Mutating a nanobody against a phage head-tail adapter protein

The target is a phage head-tail adapter protein, or possibly one domain of it. The site spans a short helix, neighbouring loops, a strand and the C-terminal tail.

Target: MKRSEGPSYRYKKPESQNGDLRTPLTFYTSKIKKGVDGRDVSYEKAFYTMGQTYSPSMKDVEIATGKAMKAKMTLKIRDPLTDYQPENRHFVEVGDIRLVGKKWQIIDVRPDYDNRDFLIVLIGGGRDV

Starting nanobody: QVQLVESGGGLVQPGGSLRLSCAASGSSIRFVAMGWYRQAPGEQRESVASMYGENYPLYADSVKGRFTISRDNAKNTVALQMNSLKPEDTAVYYCHAESYSRGKFYNYWGQGTQVTVSS

Computed backbone of the complex, before any changes:
């Protein structure tokens, strides 16, 4: 941005609102933690990347609903290739202040057919009766 | 304006059966889920059964094996077959539906239909 002429610092403001939000994403696997009865679950960090976040599409909501899950967010990340393979039942923490501390379950993972360098990752939670 | 209309309630003896039906009218909204809740006098409304999508039913423990939910998405209808009814099943039964639009889920409720199980 040329500094002297526009609404001078519009470009600075949207580092939280620039056109392509760049959101930190931390991926976790889970395992049964050995305890007294062996039923505790622990999360292990598996991968970190920057990605884009979107409201789920209707198709994404249908995918989640067909597994009795509630879609929360759809993510787009560059395909990690051999560094990590996102899978159903892995978890994601989204680096957005409004979503602090929640680990969301991966519901679906698929390539972005319009740009095969990217993966689409649908996340959410379980449904009650 | 979406309206959910229940039918099939009534009075039945213990061990009997009823079939509840619910149809959506006034809109062609595609629901992501349809189901049934119930409320007895002085109690909180509780979930009974829900059909997620076309083929994923979930049931409250108190009705498993006795109640069967089914859904016809083409007609936006949901039904609840209630067998082996008990006095504890006495309640107003409410049809429920959920839609998704513009990033948000919306809930819809029927007016309720009375089910009474009594000798």
């Amino acid at each position: 941005m040329k500094r002297s002429e526009g609404p001078s610092y519009r470009y600075k403001k949207p580092e939280s609102q620039n056109g392509d939000l760049r959101t930190p994403l931390t991926f976790y696997t889970s395992k049964i933690k050995k305890g007294v009865d062996g039923r505790d679950v622990s999360y292990e960090k598996a991968f970190y990347t920057m990605g884009q976040t979107y409201s789920p599409s209707m198709k994404d909501v249908e995918i989640a609903t067909g597994k009795a899950m509630k879609a929360k967010m759809t993510l787009k990340i560059r395909d990690p290739l051999t560094d990590y393979q996102p899978e159903n039942r892995h978890f994601v923490e989204v680096g957005d202040i409004r979503l602090v501390g929640k680990k969301w379950q991966i519901i679906d993972v698929r390539p972005d057919y319009d740009n095969r360098d990217f993966l689409i990752v649908l996340i959410g939670g379980g449904r009650d009766v | 304006q979406v309206q959910l209309v229940e039918s099939g309630g009534g009075l039945v003896q213990p061990g009997g059966s009823l079939r509840l039906s619910c149809a959506a009218s006034g809109s062609s909204i595609r629901f992501v889920a349809m189901g049934w809740y119930r409320q007895a006098p002085g109690e909180q409304r509780e979930s009974v059964a829900s059909m997620y999508g076309e083929n994923y039913p979930l049931y409250a423990d108190s009705v498993k094996g006795r109640f069967t939910i089914s859904r016809d998405n083409a007609k936006n209808t949901v039904a609840l077959q209630m067998n082996s009814l008990k006095p504890e099943d006495t309640a107003v039964y409410y049809c429920h539906a959920e839609s998704y639009s513009r990033g948000k889920f919306y809930n819809y409720w029927g007016q309720g239909t009375q089910v009474t199980v009594s000798s």

Every structure and outcome here comes from computer modelling, not measurement. Numbering runs sequentially along each chain, not by an antibody scheme, and residues are the binder's unless marked as the target's. Each mutant is made from and compared with the best design so far, the incumbent.

1. Q: Leu58 in CDR2 rests against target Val129. In the model, does Leu58 to Ala tighten or loosen the complex?

A: It loosens it greatly, leaving no reliable pose. Alanine is probably too short to cover the valine.

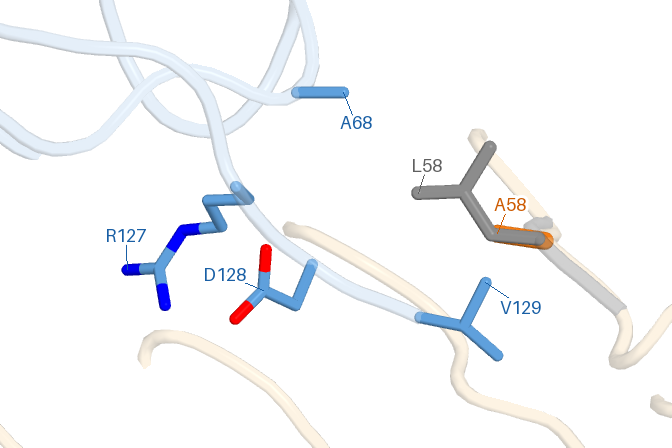
Leu58 to Ala near target Arg127 and Val129, with the old side chain gray, the new one orange and target residues blue. Only one of the repeated predictions is pictured each time, with dashes for its possible hydrogen bonds; a bond that most other predictions lack is treated as absent in the text.

2. Q: Predict the direction in which Leu58 to Ile, at that same contact with target Val129, shifts affinity.

A: Downward; predicted affinity drops. Ile58 meets target Ala68 instead, and hydrogen bonds from Ser47 and Tyr52 to the target tail's backbone disappear. Branching nearer the backbone may fit poorly in these surroundings.

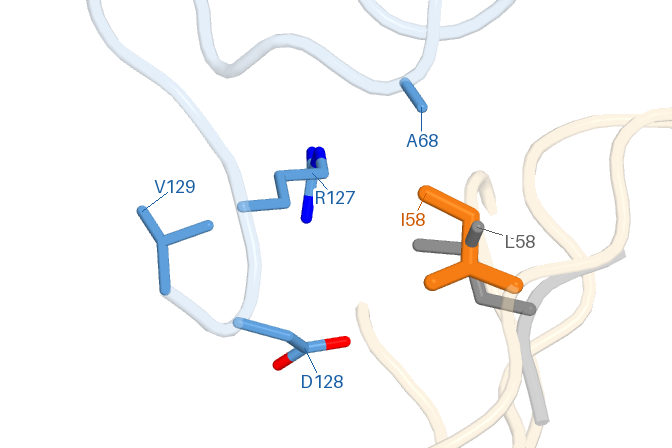
Leu58 to Ile near target Ala68 and Val129.

3. Q: Tyr100 in CDR3 hydrogen-bonds to the backbone of target Pro56 and lies against target Pro56, Met58 and Val61. Would Tyr100 to His be a predicted step backward?

A: Yes, a large one, with no dependable pose. The smaller, more polar ring probably cannot reproduce tyrosine's reach and nonpolar packing.

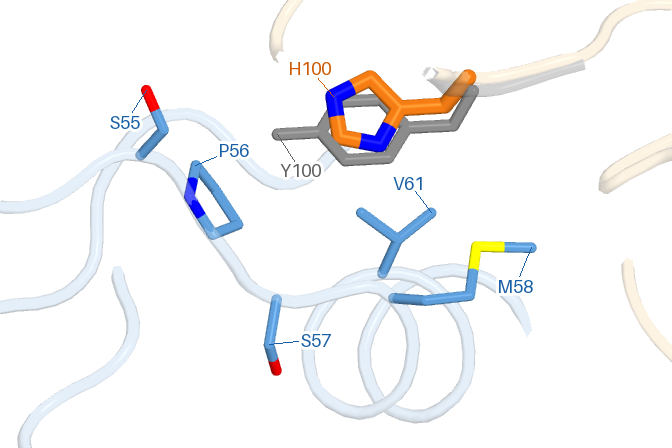
Tyr100 to His near target Pro56, Met58 and Val61.

4. Q: In CDR2, Gly53 grazes target Thr65 and Tyr59 grazes target Val129, while Tyr100 holds the target's Pro56 patch. Is combining Gly53 to Glu, Tyr59 to Ile and Tyr100 to Leu a predicted upgrade or downgrade?

A: A severe downgrade; the model finds no convincing complex. Leucine lacks tyrosine's ring and hydroxyl, a plausible cause, but the mutations are not separated.

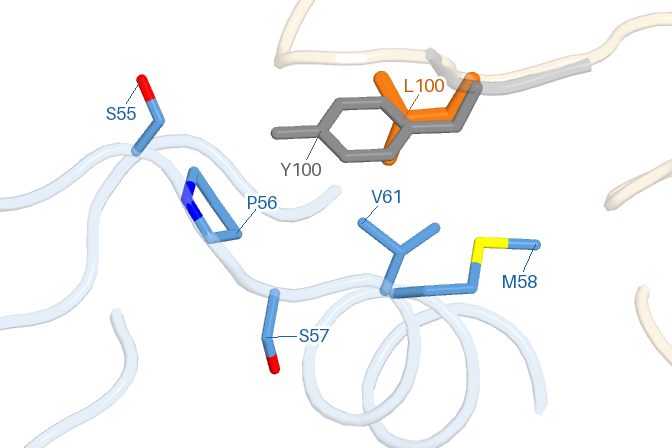
Tyr100 to Leu near target Pro56, Met58 and Val61.

5. Q: Tyr52 in CDR2 lies against target Arg127 and hydrogen-bonds to the backbone of target Asp128. Leu58 covers target Val129, and Lys104 in CDR3 has no lasting contact. Are Tyr52 to Glu, Leu58 to Lys and Lys104 to Arg together likely to harm binding?

A: Yes, likely very harmful, and no trustworthy pose emerges. Placing charges at two packing positions may be costly, though no single mutation can be blamed.

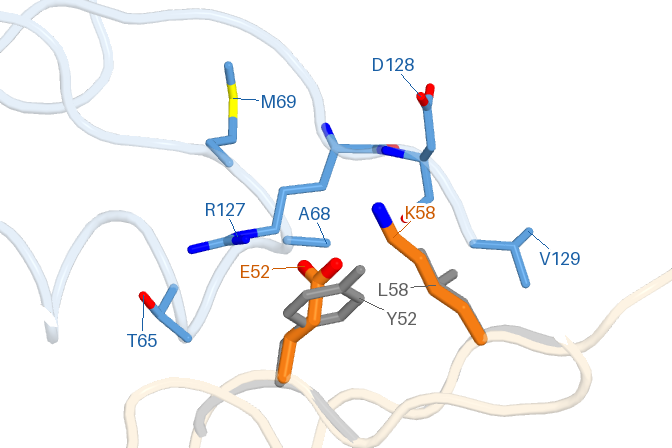
Tyr52 to Glu and Leu58 to Lys near target Ala68, Arg127 and Val129.

6. Q: Phe105 in CDR3 presses against target Val61 and Lys70. Does Phe105 to Val tighten or loosen the modelled complex?

A: It loosens it sharply, and the pose becomes uncertain. Valine probably cannot span those two residues as a ring does.

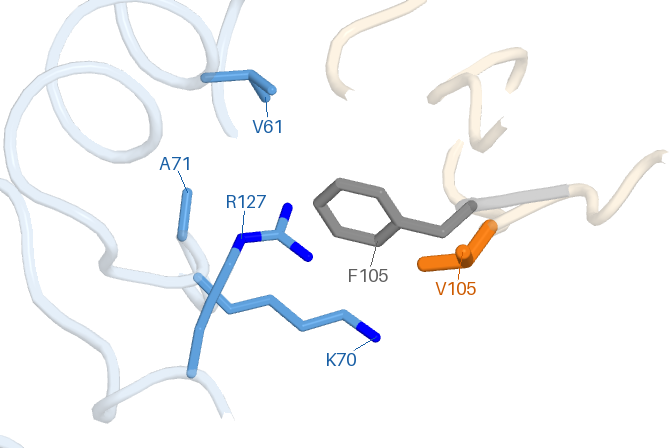
Phe105 to Val near target Val61 and Lys70.

7. Q: Tyr52 contacts target Arg127 and Asp128, Tyr59 skims target Val129, and Phe105 meets target Val61 and Lys70. Which way do Tyr52 to Ile, Tyr59 to Ala and Phe105 to Trp together shift predicted affinity?

A: Upward; this mutant becomes the incumbent. Ile52 packs against target Thr65, Ala68 and Arg127, while Ala59 still only skims the tail. Trp105 keeps the ring contacts and adds a hydrogen bond to the backbone of target Ala71, presumably through its indole NH. Val32 gains target Thr65, but Arg30 loses its salt bridge to target Glu62, and the hydrogen bonds from positions 47 and 52 to the tail go. Broader packing and the new bond may outweigh these losses, though the credit belongs to the set.

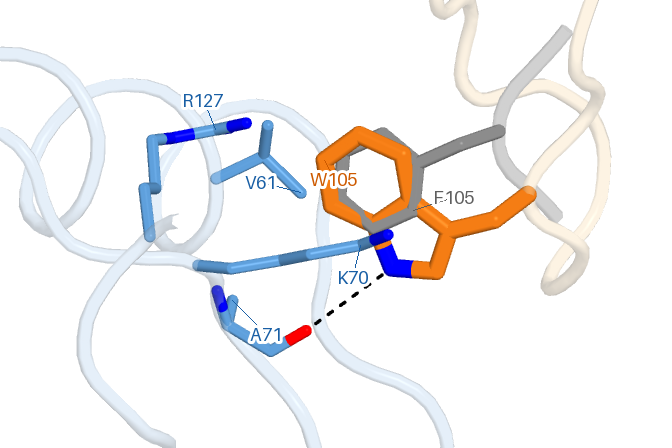
Phe105 to Trp near target Val61, Lys70 and Ala71.

8. Q: Ala33 in CDR1 brushes target Arg127, Leu58 covers target Val129, and Trp105 engages target Val61, Lys70 and Ala71. Would Ala33 to Ser, Leu58 to Ile and Trp105 to Phe together be a predicted step backward?

A: Yes, far backward, with no credible pose. Phenylalanine cannot donate tryptophan's hydrogen bond, but the other mutations may also matter.

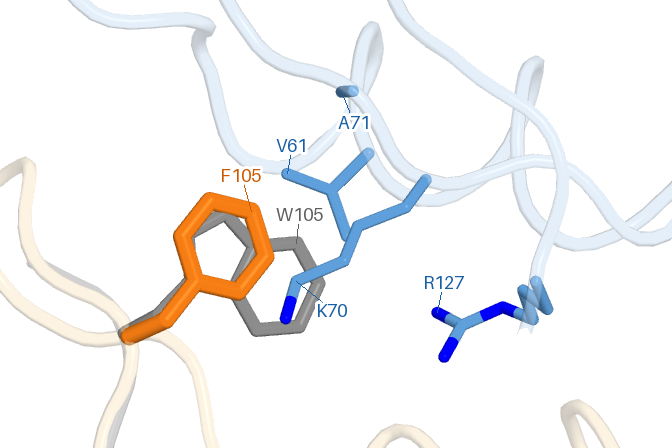
Trp105 to Phe near target Val61, Lys70 and Ala71.

9. Q: Tyr56 in CDR2 sits against target Ala68. For predicted binding, is Tyr56 to Asp an upgrade or a downgrade?

A: A major downgrade, without a settled pose. A short, charged side chain probably makes a poor cover for alanine's methyl group.

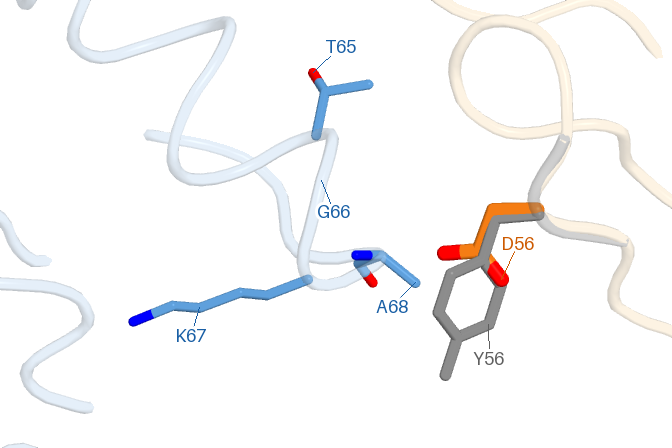
Tyr56 to Asp near target Lys67 and Ala68.

10. Q: Ile52 touches target Thr65, Ala68 and Arg127, Ala59 grazes target Val129, and Trp105 bridges target Val61, Lys70 and Ala71. Are Ile52 to Glu, Ala59 to Tyr and Trp105 to Phe together likely to harm binding?

A: Yes, likely very harmful; the model cannot place the binder reliably. Glutamate might be expected to pair with target Arg127, yet both mutants carrying Glu52 fare badly. Each includes other mutations, so the cause stays open.

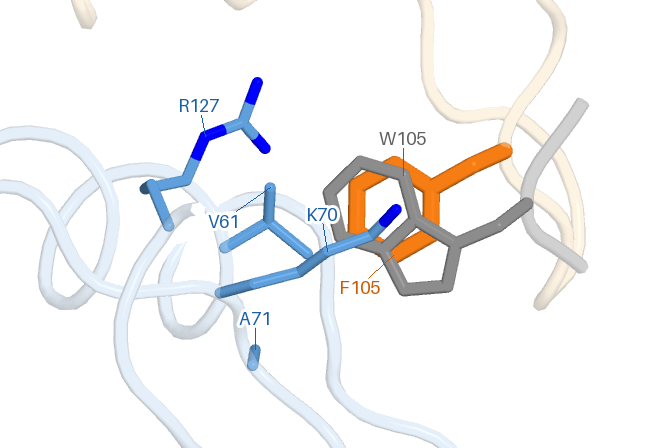
Trp105 to Phe near target Val61, Lys70 and Ala71.

11. Q: Tyr100 still bonds to the backbone of target Pro56 and packs against target Pro56, Met58 and Val61. In the model, does Tyr100 to Ile tighten or loosen the complex?

A: It loosens it greatly, and no clear pose survives. Together with the histidine result, this suggests that neither nonpolar bulk nor a small ring replaces tyrosine.

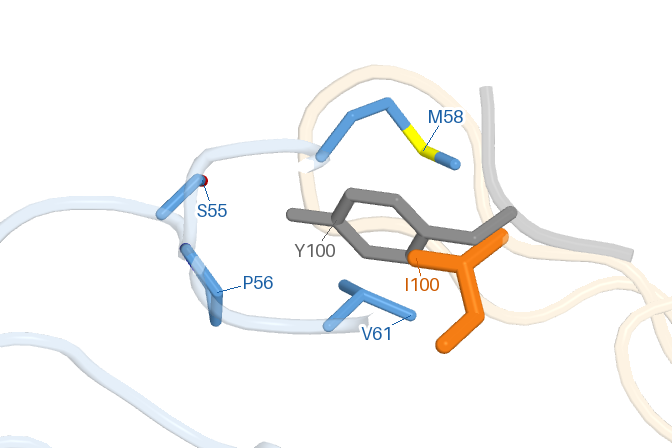
Tyr100 to Ile near target Pro56, Met58 and Val61.

12. Q: Trp105 lies against target Val61 and Lys70 and bonds to target Ala71. Predict the direction in which Trp105 to Val shifts affinity.

A: Neither direction; predicted affinity is about unchanged, and the incumbent stays. However, the binder adopts a different pose, with Val105 against target Ser57. The tie probably reflects that alternative arrangement and does not show that valine fills tryptophan's place.

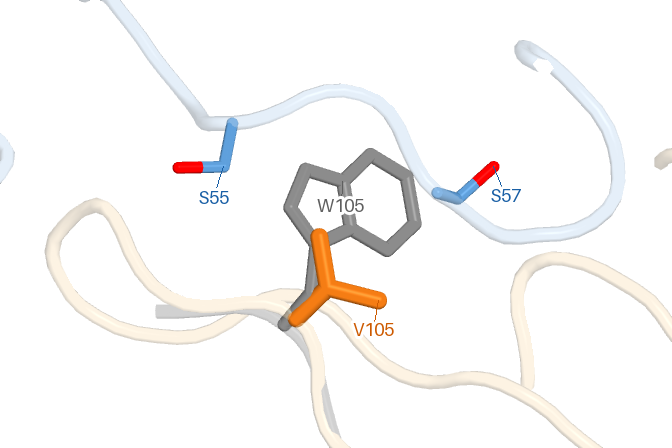
Trp105 to Val near target Ser55 and Ser57.

13. Q: Leu58 rests on target Val129, now in a binder carrying Ile52, Ala59 and Trp105. Would Leu58 to Ile be a predicted step backward?

A: No, a step forward, giving a new incumbent. Ile58 contacts both target Arg127 and Val129, and framework Ala60 also reaches that valine, although Ile52 loses target Thr65. The same mutation lowers predicted affinity in the starting nanobody, so the altered neighbours probably let isoleucine settle against the tail.

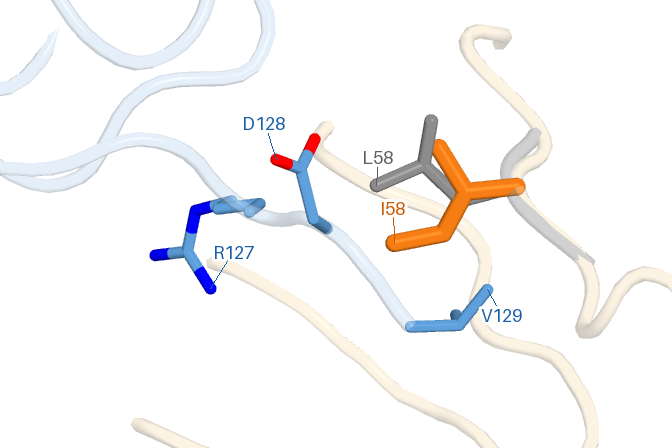
Leu58 to Ile near target Arg127 and Val129.

14. Q: Ser28 in CDR1 makes no persistent contact with the target. Is Ser28 to Gly a predicted upgrade or downgrade?

A: Neither; a sideways move that is not kept. Gly28 is likewise out of contact, which probably explains the indifference.

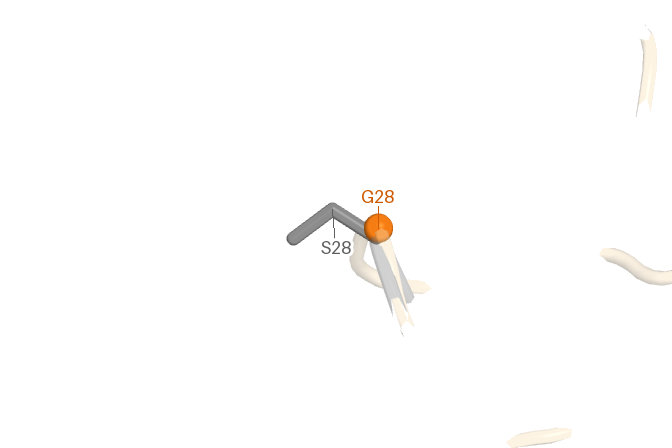
Ser28 to Gly, with no target residue near enough to draw.

15. Q: Ile52 packs against target Ala68 and Arg127. Is Ile52 to Tyr likely to harm binding?

A: Yes, likely harmful. Tyr52 keeps both contacts and adds target Thr65, and Tyr56 gains target Gly66 and Lys67. But Ile58 loses target Arg127, and Ala60 loses target Val129. The larger ring may pull CDR2 away from the tail, where packing seems to matter more.

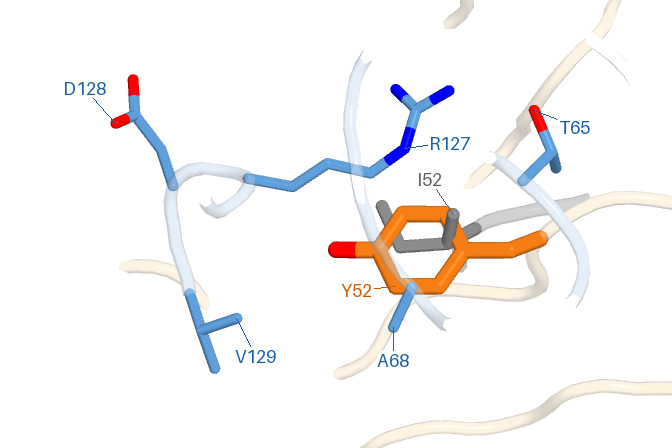
Ile52 to Tyr near target Thr65, Ala68 and Arg127.

16. Q: Ile52 meets target Ala68 and Arg127, Tyr56 meets target Ala68, and Ile58 meets target Arg127 and Val129. Do Ile52 to Pro, Tyr56 to Asn and Ile58 to Leu together tighten or loosen the modelled complex?

A: They loosen it drastically, leaving no believable pose. Proline may distort the CDR2 backbone, asparagine removes a ring and leucine undoes an earlier gain, but their shares are unknown.

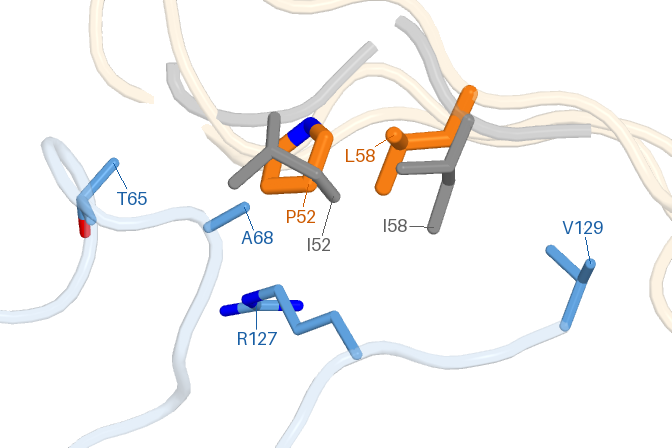
Ile52 to Pro and Ile58 to Leu near target Ala68, Arg127 and Val129.

The best design overall is mutant 13, carrying Tyr52 to Ile, Leu58 to Ile, Tyr59 to Ala and Phe105 to Trp. It is predicted to bind far better than the starting nanobody, with moderate confidence in the interface.

Final nanobody: QVQLVESGGGLVQPGGSLRLSCAASGSSIRFVAMGWYRQAPGEQRESVASMIGENYPIAADSVKGRFTISRDNAKNTVALQMNSLKPEDTAVYYCHAESYSRGKWYNYWGQGTQVTVSS

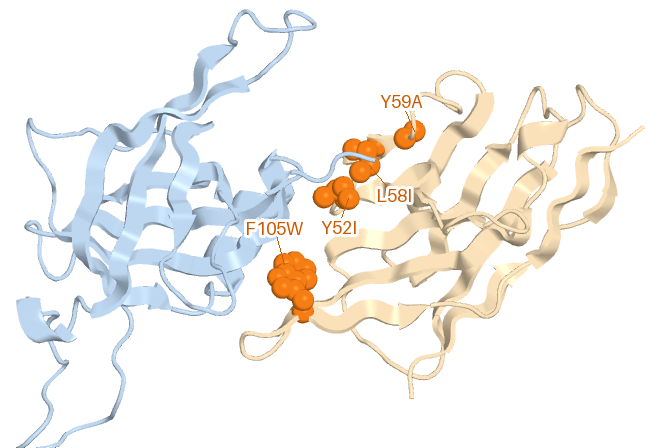
The whole final complex, with the target pale blue, the binder pale orange and the side chains that differ from the start as orange spheres.

For this target, the predictions favor large aromatic side chains with hydrogen-bond donors in CDR3. Tyr100 covers target Pro56 and Val61, and Trp105 covers target Val61 and Lys70, each also bonding to the target's backbone. Glu98 forms salt bridges with target Lys70 and Arg127, and Val32 touches target Thr65, though neither is tested by mutation.

In CDR2, the predictions favor Tyr56 over target Ala68 and branched nonpolar side chains against the tail: Ile52 on target Ala68 and Arg127, and Ile58 on target Arg127 and Val129, where Ser47 and Ala60 also pack. Ile58 is favored only alongside Ile52, Ala59 and Trp105. The predictions argue against replacing Tyr100, shrinking position 58, or shrinking position 105 if this pose is to be kept. They also disfavor aspartate at 56 and, less certainly, charges at 52 and 58.